The target is a bacterial ACP S-malonyltransferase.

Target sequence: MKGILADNDVQGILTALVSIWLSETWRDLWIELNCSLETFPSLDLPRNASDAVVWEACQNHQIVLITGNRNAESPESLEATIRSLNRPDSLPVFTFSNPKRVLKDRGYANLVAERLLDYLMSVQDYRGTGRIYVP

Starting minibinder sequence: QELSPEEQRRERNRRHAAARQKGREEKLARLLAEMREIEENGGDPEEYRRLLSIAEAVMEMMARDQ

A model of the two together, with the target as the first chain:
């Protein structure tokens, strides 16, 4: 795993989690992961890229995709993409169960930050899983 | 035997929790081994302190999941 990409609707949530990871408690673990924070421009992705395009770009660059909690409603949806393309060595997608609560509830934000950091620490054990909801 | 959707979710959650615990235990063991090696070989004390800080973070995760 090289890094992580937040989907368009959760970029502010990831920024909040990074602030928690940079705290004294988590900072050295976060730095140890050596995890890049990618953006759509850094991966040459248009802002309106389909879920399939984003997922494939992330796999090709060894980037973990982080998304908001959405239902599969189209053939190009993330759910449909994972169902058809996920392989045993594919990096997982992490999806926030309740993204709005992260910005409104400090205890919840701390729980989500800790759990996602824990998943990233052991991300190799989750290859092939497809989608994992956080916390 | 076929599990219900709810039973499938619970089983998946158990597998993920076990994988998290295993990951923490493996990371902690590796950190402690590296720290021990620094002590035995007279290595960099700042590296020792960095590894200790990481180990304390891993132990905090383990304590919260009780």
């Amino acid at each position: 795993m090289k890094g992580i990409l937040a989907d368009n609707d959760v970029q502010g949530i990831l920024t909040a989690l990074v602030s928690i990871w940079l705290s004294e408690t988590w900072r050295d673990l976060w730095i140890e992961l050596n995890c890049s924070l990618e953006t759509f421009p850094s991966l040459d992705l248009p802002r309106n890229a389909s879920d399939a395009v984003v997922w494939e770009a992330c796999q090709n660059h060894q980037i973990v995709l982080i998304t908001g909690n959405r239902n599969a409603e189209s053939p190009e949806s993330l759910e449909a993409t994972i169902r058809s393309l996920n392989r045993p060595d594919s990096l997982p997608v992490f999806t926030f169960s309740n993204p709005k609560r992260v910005l409104k509830d400090r205890g919840y934000a701390n729980l989500v930050a800790e759990r996602l950091l824990d998943y990233l620490m052991s991300v190799q054990d989750y290859r092939g899983t497809g989608r994992i909801y956080v916390p | 035997q076929e599990l219900s959707p709810e039973e499938q979710r619970r089983e998946r959650n158990r597998r993920h929790a076990a994988a998290r615990q295993k990951g923490r235990e493996e990371k902690l063991a590796r950190l402690l081994a590296e720290m021990r090696e620094i002590e035995e070989n007279g290595g960099d004390p700042e590296e020792y302190r960095r590894l200790l800080s990481i180990a304390e973070a891993v132990m905090e995760m383990m304590a919260r999941d009780q």

Every structure and effect on binding described here is a computed prediction, presumably a reasonable guess, and none has been measured.

The first variant carries Met61Trp in the binder's second helix, where methionine lies against the target's Trp26, Leu29, Glu114, Leu117 and Asp118. The modelled interaction gets much weaker, and the starting design remains the reference, the best design so far on which each variant is built. The binder can no longer be placed reliably, perhaps because a rigid indole cannot fit where flexible methionine does.

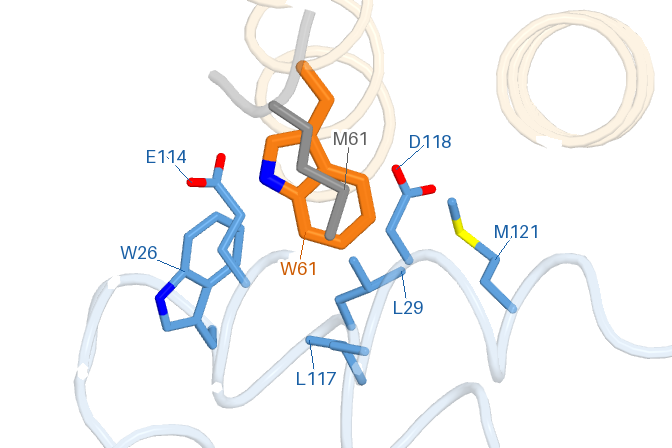
Met61Trp is shown with the old side chain in gray, the new one in orange, and target residues, including Trp26, Leu29, Leu117 and Asp118, in blue. Dashes in these pictures mark polar contacts in a single prediction; only those that persist from model to model count as bonds in the text.

Glu60Leu replaces the neighboring binder residue, a glutamate resting on the target's Trp26. This is predicted to boost binding greatly, and the variant becomes the reference. Leucine touches the same tryptophan, so the gain probably comes from covering an aromatic ring with a nonpolar side chain instead of a charged one that prefers water.

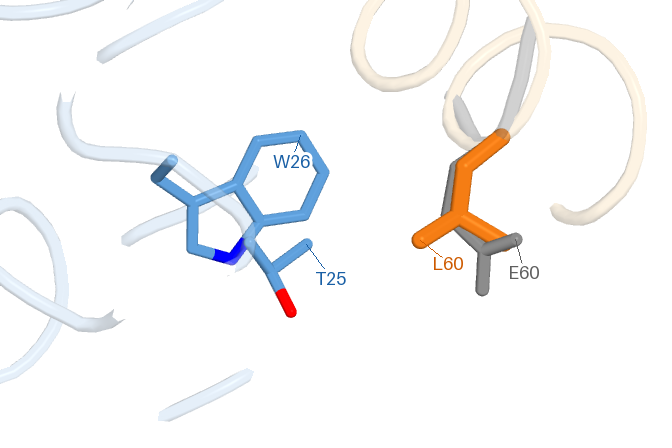
Glu60Leu is shown beside target Thr25 and Trp26.

In the binder's first helix, Arg20Lys changes an arginine that touches target Arg115, Asp118 and Tyr119, hydrogen-bonds to Tyr119 and makes a backbone hydrogen bond with Tyr126. The substitution is predicted to destabilize the complex severely. Lysine still touches Asp118 and sits near the like-charged Arg115, but the hydrogen bonds vanish, and binder His16 and Arg24 lose packing too. Positive charge alone apparently cannot replace arginine's broad, hydrogen-bonding guanidinium group.

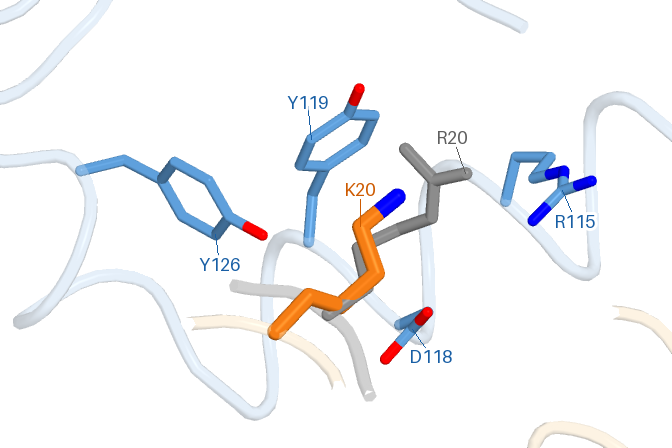
Arg20Lys appears with target Arg115, Asp118, Tyr119 and Tyr126.

His16Trp enlarges a first-helix residue that leans on the target's Ile132. Predicted binding drops sharply, even though tryptophan keeps that contact and also reaches target Tyr119, Tyr126 and Thr129. Binder Arg24 now lies near the target's Arg115, which may add repulsion, but the contacts do not clearly explain the loss. Touching more of the target does not guarantee a better design.

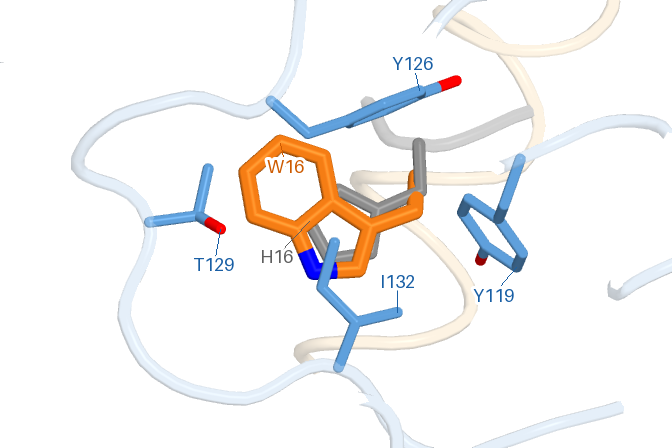
His16Trp is drawn among target Tyr119, Tyr126, Thr129 and Ile132.

Leu60Gln puts a polar amide in place of the binder leucine covering target Trp26. The modelled interaction gets weaker. Glutamine still reaches the ring, which suggests that leucine's nonpolar character matters, beyond its lack of charge.

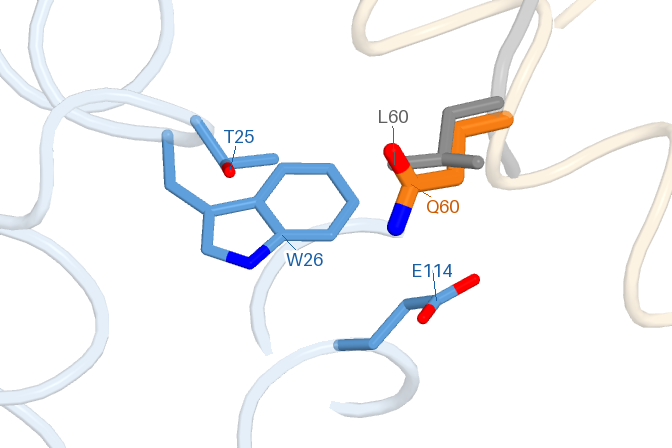
Leu60Gln is shown with target Thr25, Trp26 and Glu114.

Ala57Gln lengthens a small second-helix residue that sits against the target's Trp26 and Leu29. The change is predicted to diminish binding. Glutamine adds contacts with target Thr25 and Asp28 and hydrogen-bonds to the backbone of Asp28 and Leu29, while binder Val58 gains contact with Leu29. However, binder Met61 loses touch with target Leu29 and Glu114, so the new bonds may come at the expense of more useful packing.

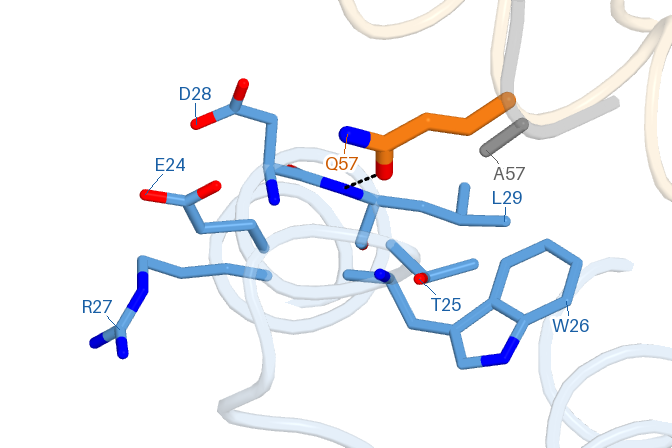
Ala57Gln appears alongside the target stretch from Glu24 to Leu29.

Binder Lys27, in the first helix, forms a salt bridge with target Glu32 and touches Met121. With Lys27Met, predicted binding is essentially unchanged, and the reference keeps lysine. Methionine retains the Met121 contact without the salt bridge, and binder Arg20 and Arg24 lose some packing. The bridge may be worth little, or a more nonpolar contact may offset its loss.

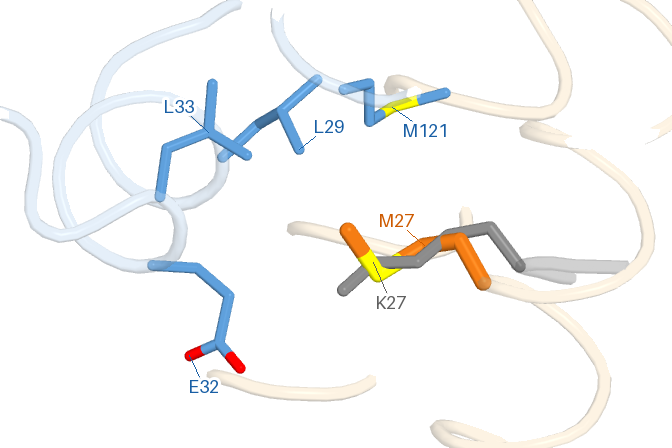
Lys27Met is drawn with target Leu29, Glu32, Leu33 and Met121.

Val58Ala trims a second-helix residue that only grazes the target's Met121. The complex is predicted to be far less stable, and no dependable binding arrangement emerges. Such a slight contact hardly explains this; valine may instead support the binder's own fold or the placement of its helices.

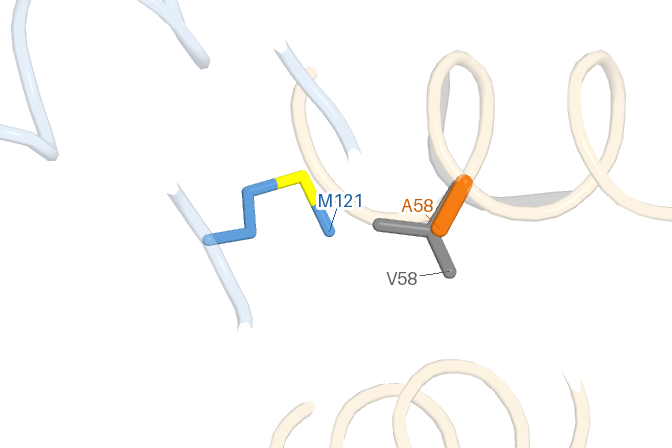
Val58Ala is shown near target Met121.

Leu60Ala shortens the binder side chain lying on target Trp26 to a methyl group. This is predicted to destabilize the complex. Alanine misses the ring and merely brushes target Glu114, while binder Met61 loses contact with target Leu29. The position seems to need enough length to cover the tryptophan.

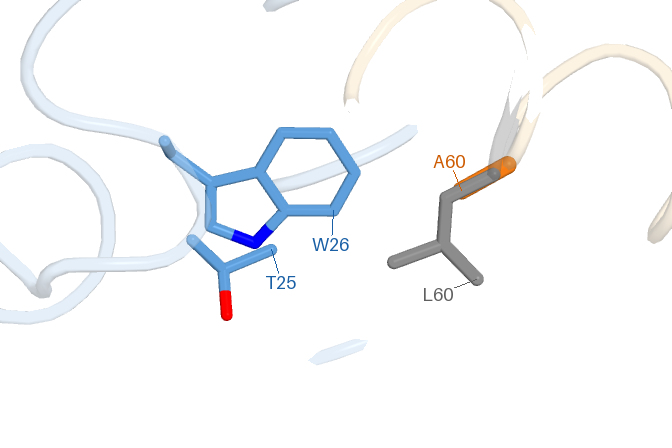
Leu60Ala appears beside target Thr25 and Trp26.

Val58Thr swaps a methyl for a hydroxyl in the binder valine at the edge of target Met121. The modelled interaction becomes much weaker, with no trustworthy placement of the binder. Because threonine has nearly the shape of valine, the likely problem is a polar group in a spot that needs nonpolar packing.

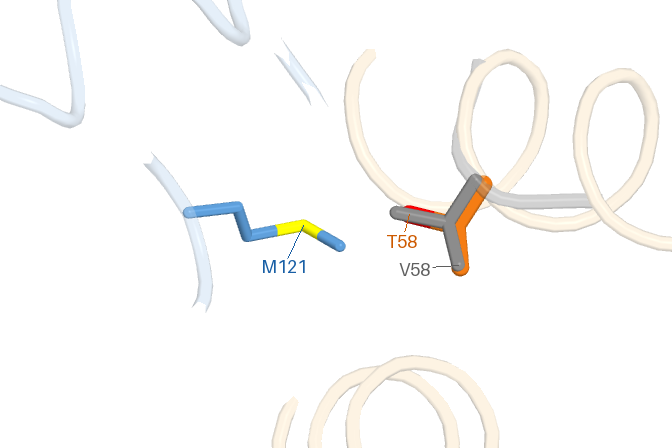
Val58Thr is superimposed on the reference pose, with target Met121 drawn.

Arg20Trp puts an indole in place of the binder arginine that contacts target Arg115, Asp118, Tyr119 and Tyr126. It is predicted to diminish binding greatly. Tryptophan touches only Tyr126 and makes none of arginine's hydrogen bonds, while binder His16 and Ala19 lose their contacts with target Ile132 and Tyr126. The bulky ring probably unseats this part of the helix.

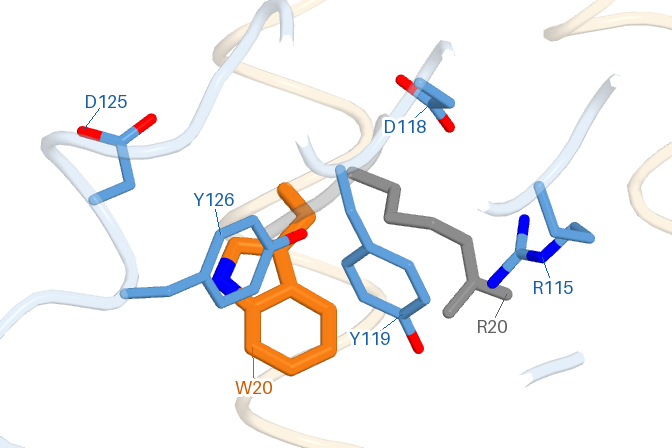
Arg20Trp is shown with target Arg115, Asp118, Tyr119, Asp125 and Tyr126.

Leu60Ile exchanges the binder leucine on target Trp26 for its isomer. The modelled interaction weakens. Isoleucine still touches the tryptophan, so the contacts leave the difference unexplained, though branching closer to the backbone may suit the ring or the helix less well.

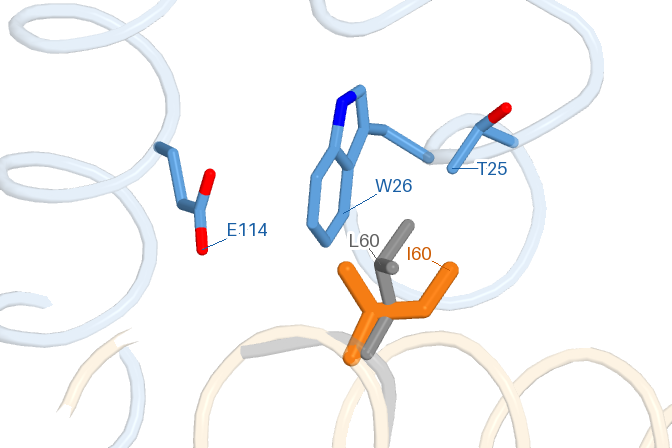
Leu60Ile is drawn with target Thr25, Trp26 and Glu114.

Arg20Tyr places a hydroxyl-bearing ring where the binder's arginine lies along target Arg115 and Asp118 and hydrogen-bonds with Tyr119 and Tyr126. A large loss of binding is predicted. Tyrosine is left resting on Tyr126 alone. Together with the lysine and tryptophan variants, this suggests that the site depends on arginine's combination of reach, charge and hydrogen-bond geometry.

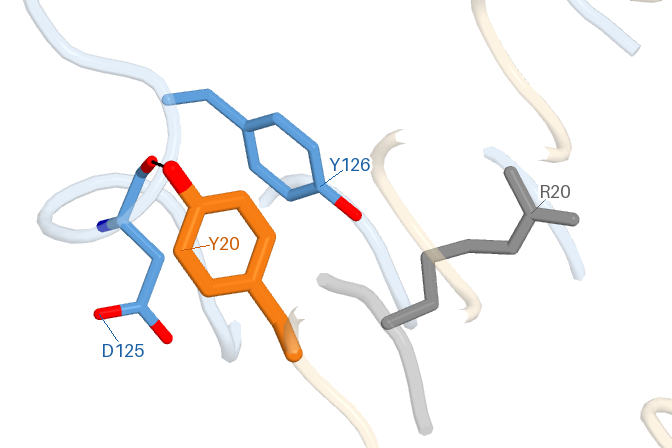
Arg20Tyr appears near target Asp125 and Tyr126, with the reference binder superimposed on the variant's pose.

Arg64Lys alters a residue near the end of the binder's second helix that forms a salt bridge with target Glu114. The substitution is predicted to diminish binding. Lysine preserves the bridge and also lies against Glu114, so no lost contact accounts for the result. Arginine's forked tip may simply pair better with this carboxylate.

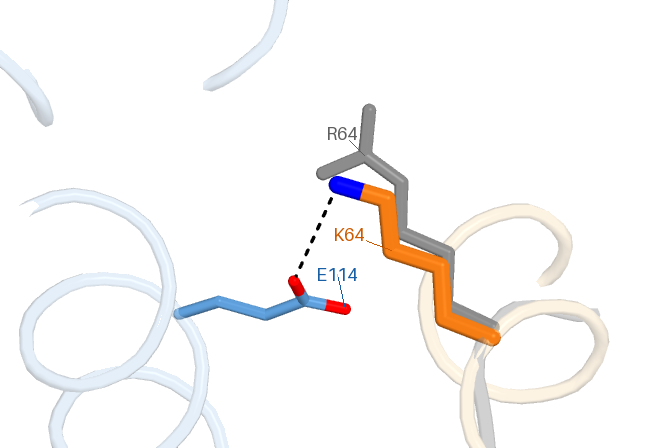
Arg64Lys is shown opposite target Glu114.

Arg24Lys makes the same exchange in the first helix, where arginine touches target Asp118 and Met121 and forms a salt bridge with Asp118. The modelled interaction gets stronger, and this variant, which also carries Leu60, becomes the reference. Lysine has the same partners, leaving the cause uncertain; its smaller charged end may fit more comfortably beside binder Arg20.

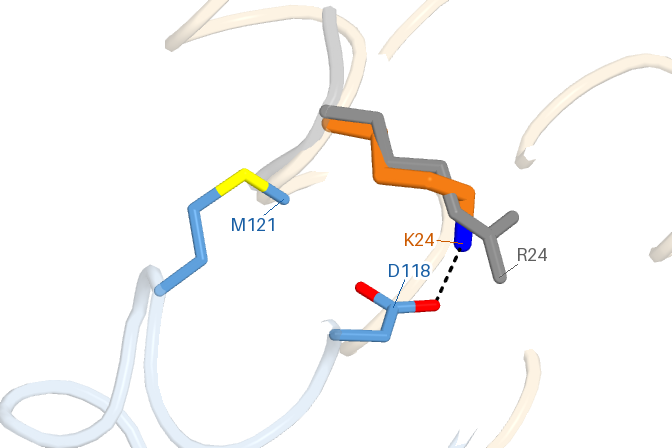
Arg24Lys is drawn with target Asp118 and Met121.

Ala57Ile adds nonpolar bulk where the binder's alanine meets target Trp26 and Leu29. The predicted stability of the complex stays about level, so alanine is retained. Isoleucine touches the same residues, but binder Leu60 loses Trp26, and binder Met61 trades target Leu117 for Met121. The extra bulk seems to redistribute packing without improving it.

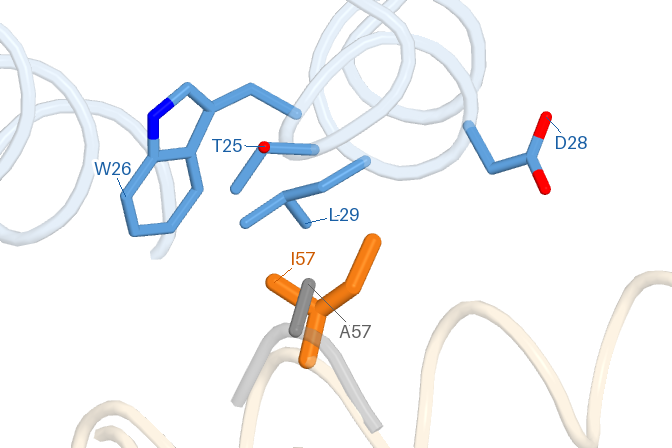
Ala57Ile appears with target Thr25, Trp26, Asp28 and Leu29.

Ala19Gln extends a first-helix residue resting on the target's Tyr126. It makes no appreciable difference to predicted binding and is not carried forward. Glutamine keeps that contact and adds a hydrogen bond to the backbone of target Asp125, which may only repay the cost of ordering a flexible side chain and displacing water.

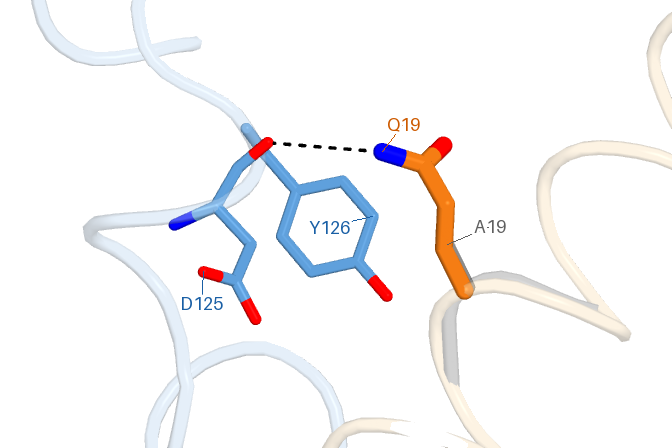
Ala19Gln is shown beside target Asp125 and Tyr126.

The best design overall combines Glu60Leu and Arg24Lys. Its interface is modelled with confidence, and it is predicted to bind much better than the starting design.

Final sequence: QELSPEEQRRERNRRHAAARQKGKEEKLARLLAEMREIEENGGDPEEYRRLLSIAEAVMLMMARDQ

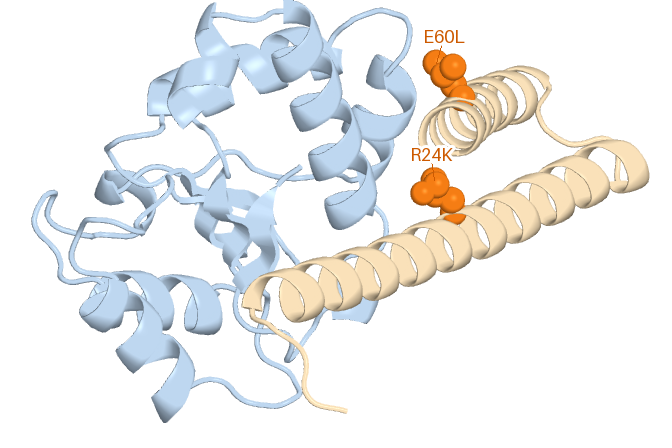
The whole final complex is shown with the target in pale blue, the binder in pale orange, and the substituted Lys24 and Leu60 side chains as orange spheres.

Against this target, the predictions favor a second helix that covers target Trp26, Leu29 and Leu117 with well-fitted nonpolar side chains. That means leucine at binder position 60, ahead of the charged, polar, shorter and differently branched alternatives tried, and methionine rather than tryptophan at 61. Alanine suffices at 57, where isoleucine is tolerated but glutamine is disfavored. Valine is strongly preferred to alanine or threonine at 58, although it scarcely meets the target.

Around that patch, the predictions favor particular basic residues: arginine at binder position 20 for target Asp118, Tyr119 and Tyr126, lysine at 24 for Asp118, and arginine at 64 for Glu114. Binder positions 19 and 27 appear more forgiving. The predictions argue against tryptophan at 16, against the aromatic replacements tried at 20, against treating lysine and arginine as interchangeable, and against assuming that an added contact or hydrogen bond is a gain.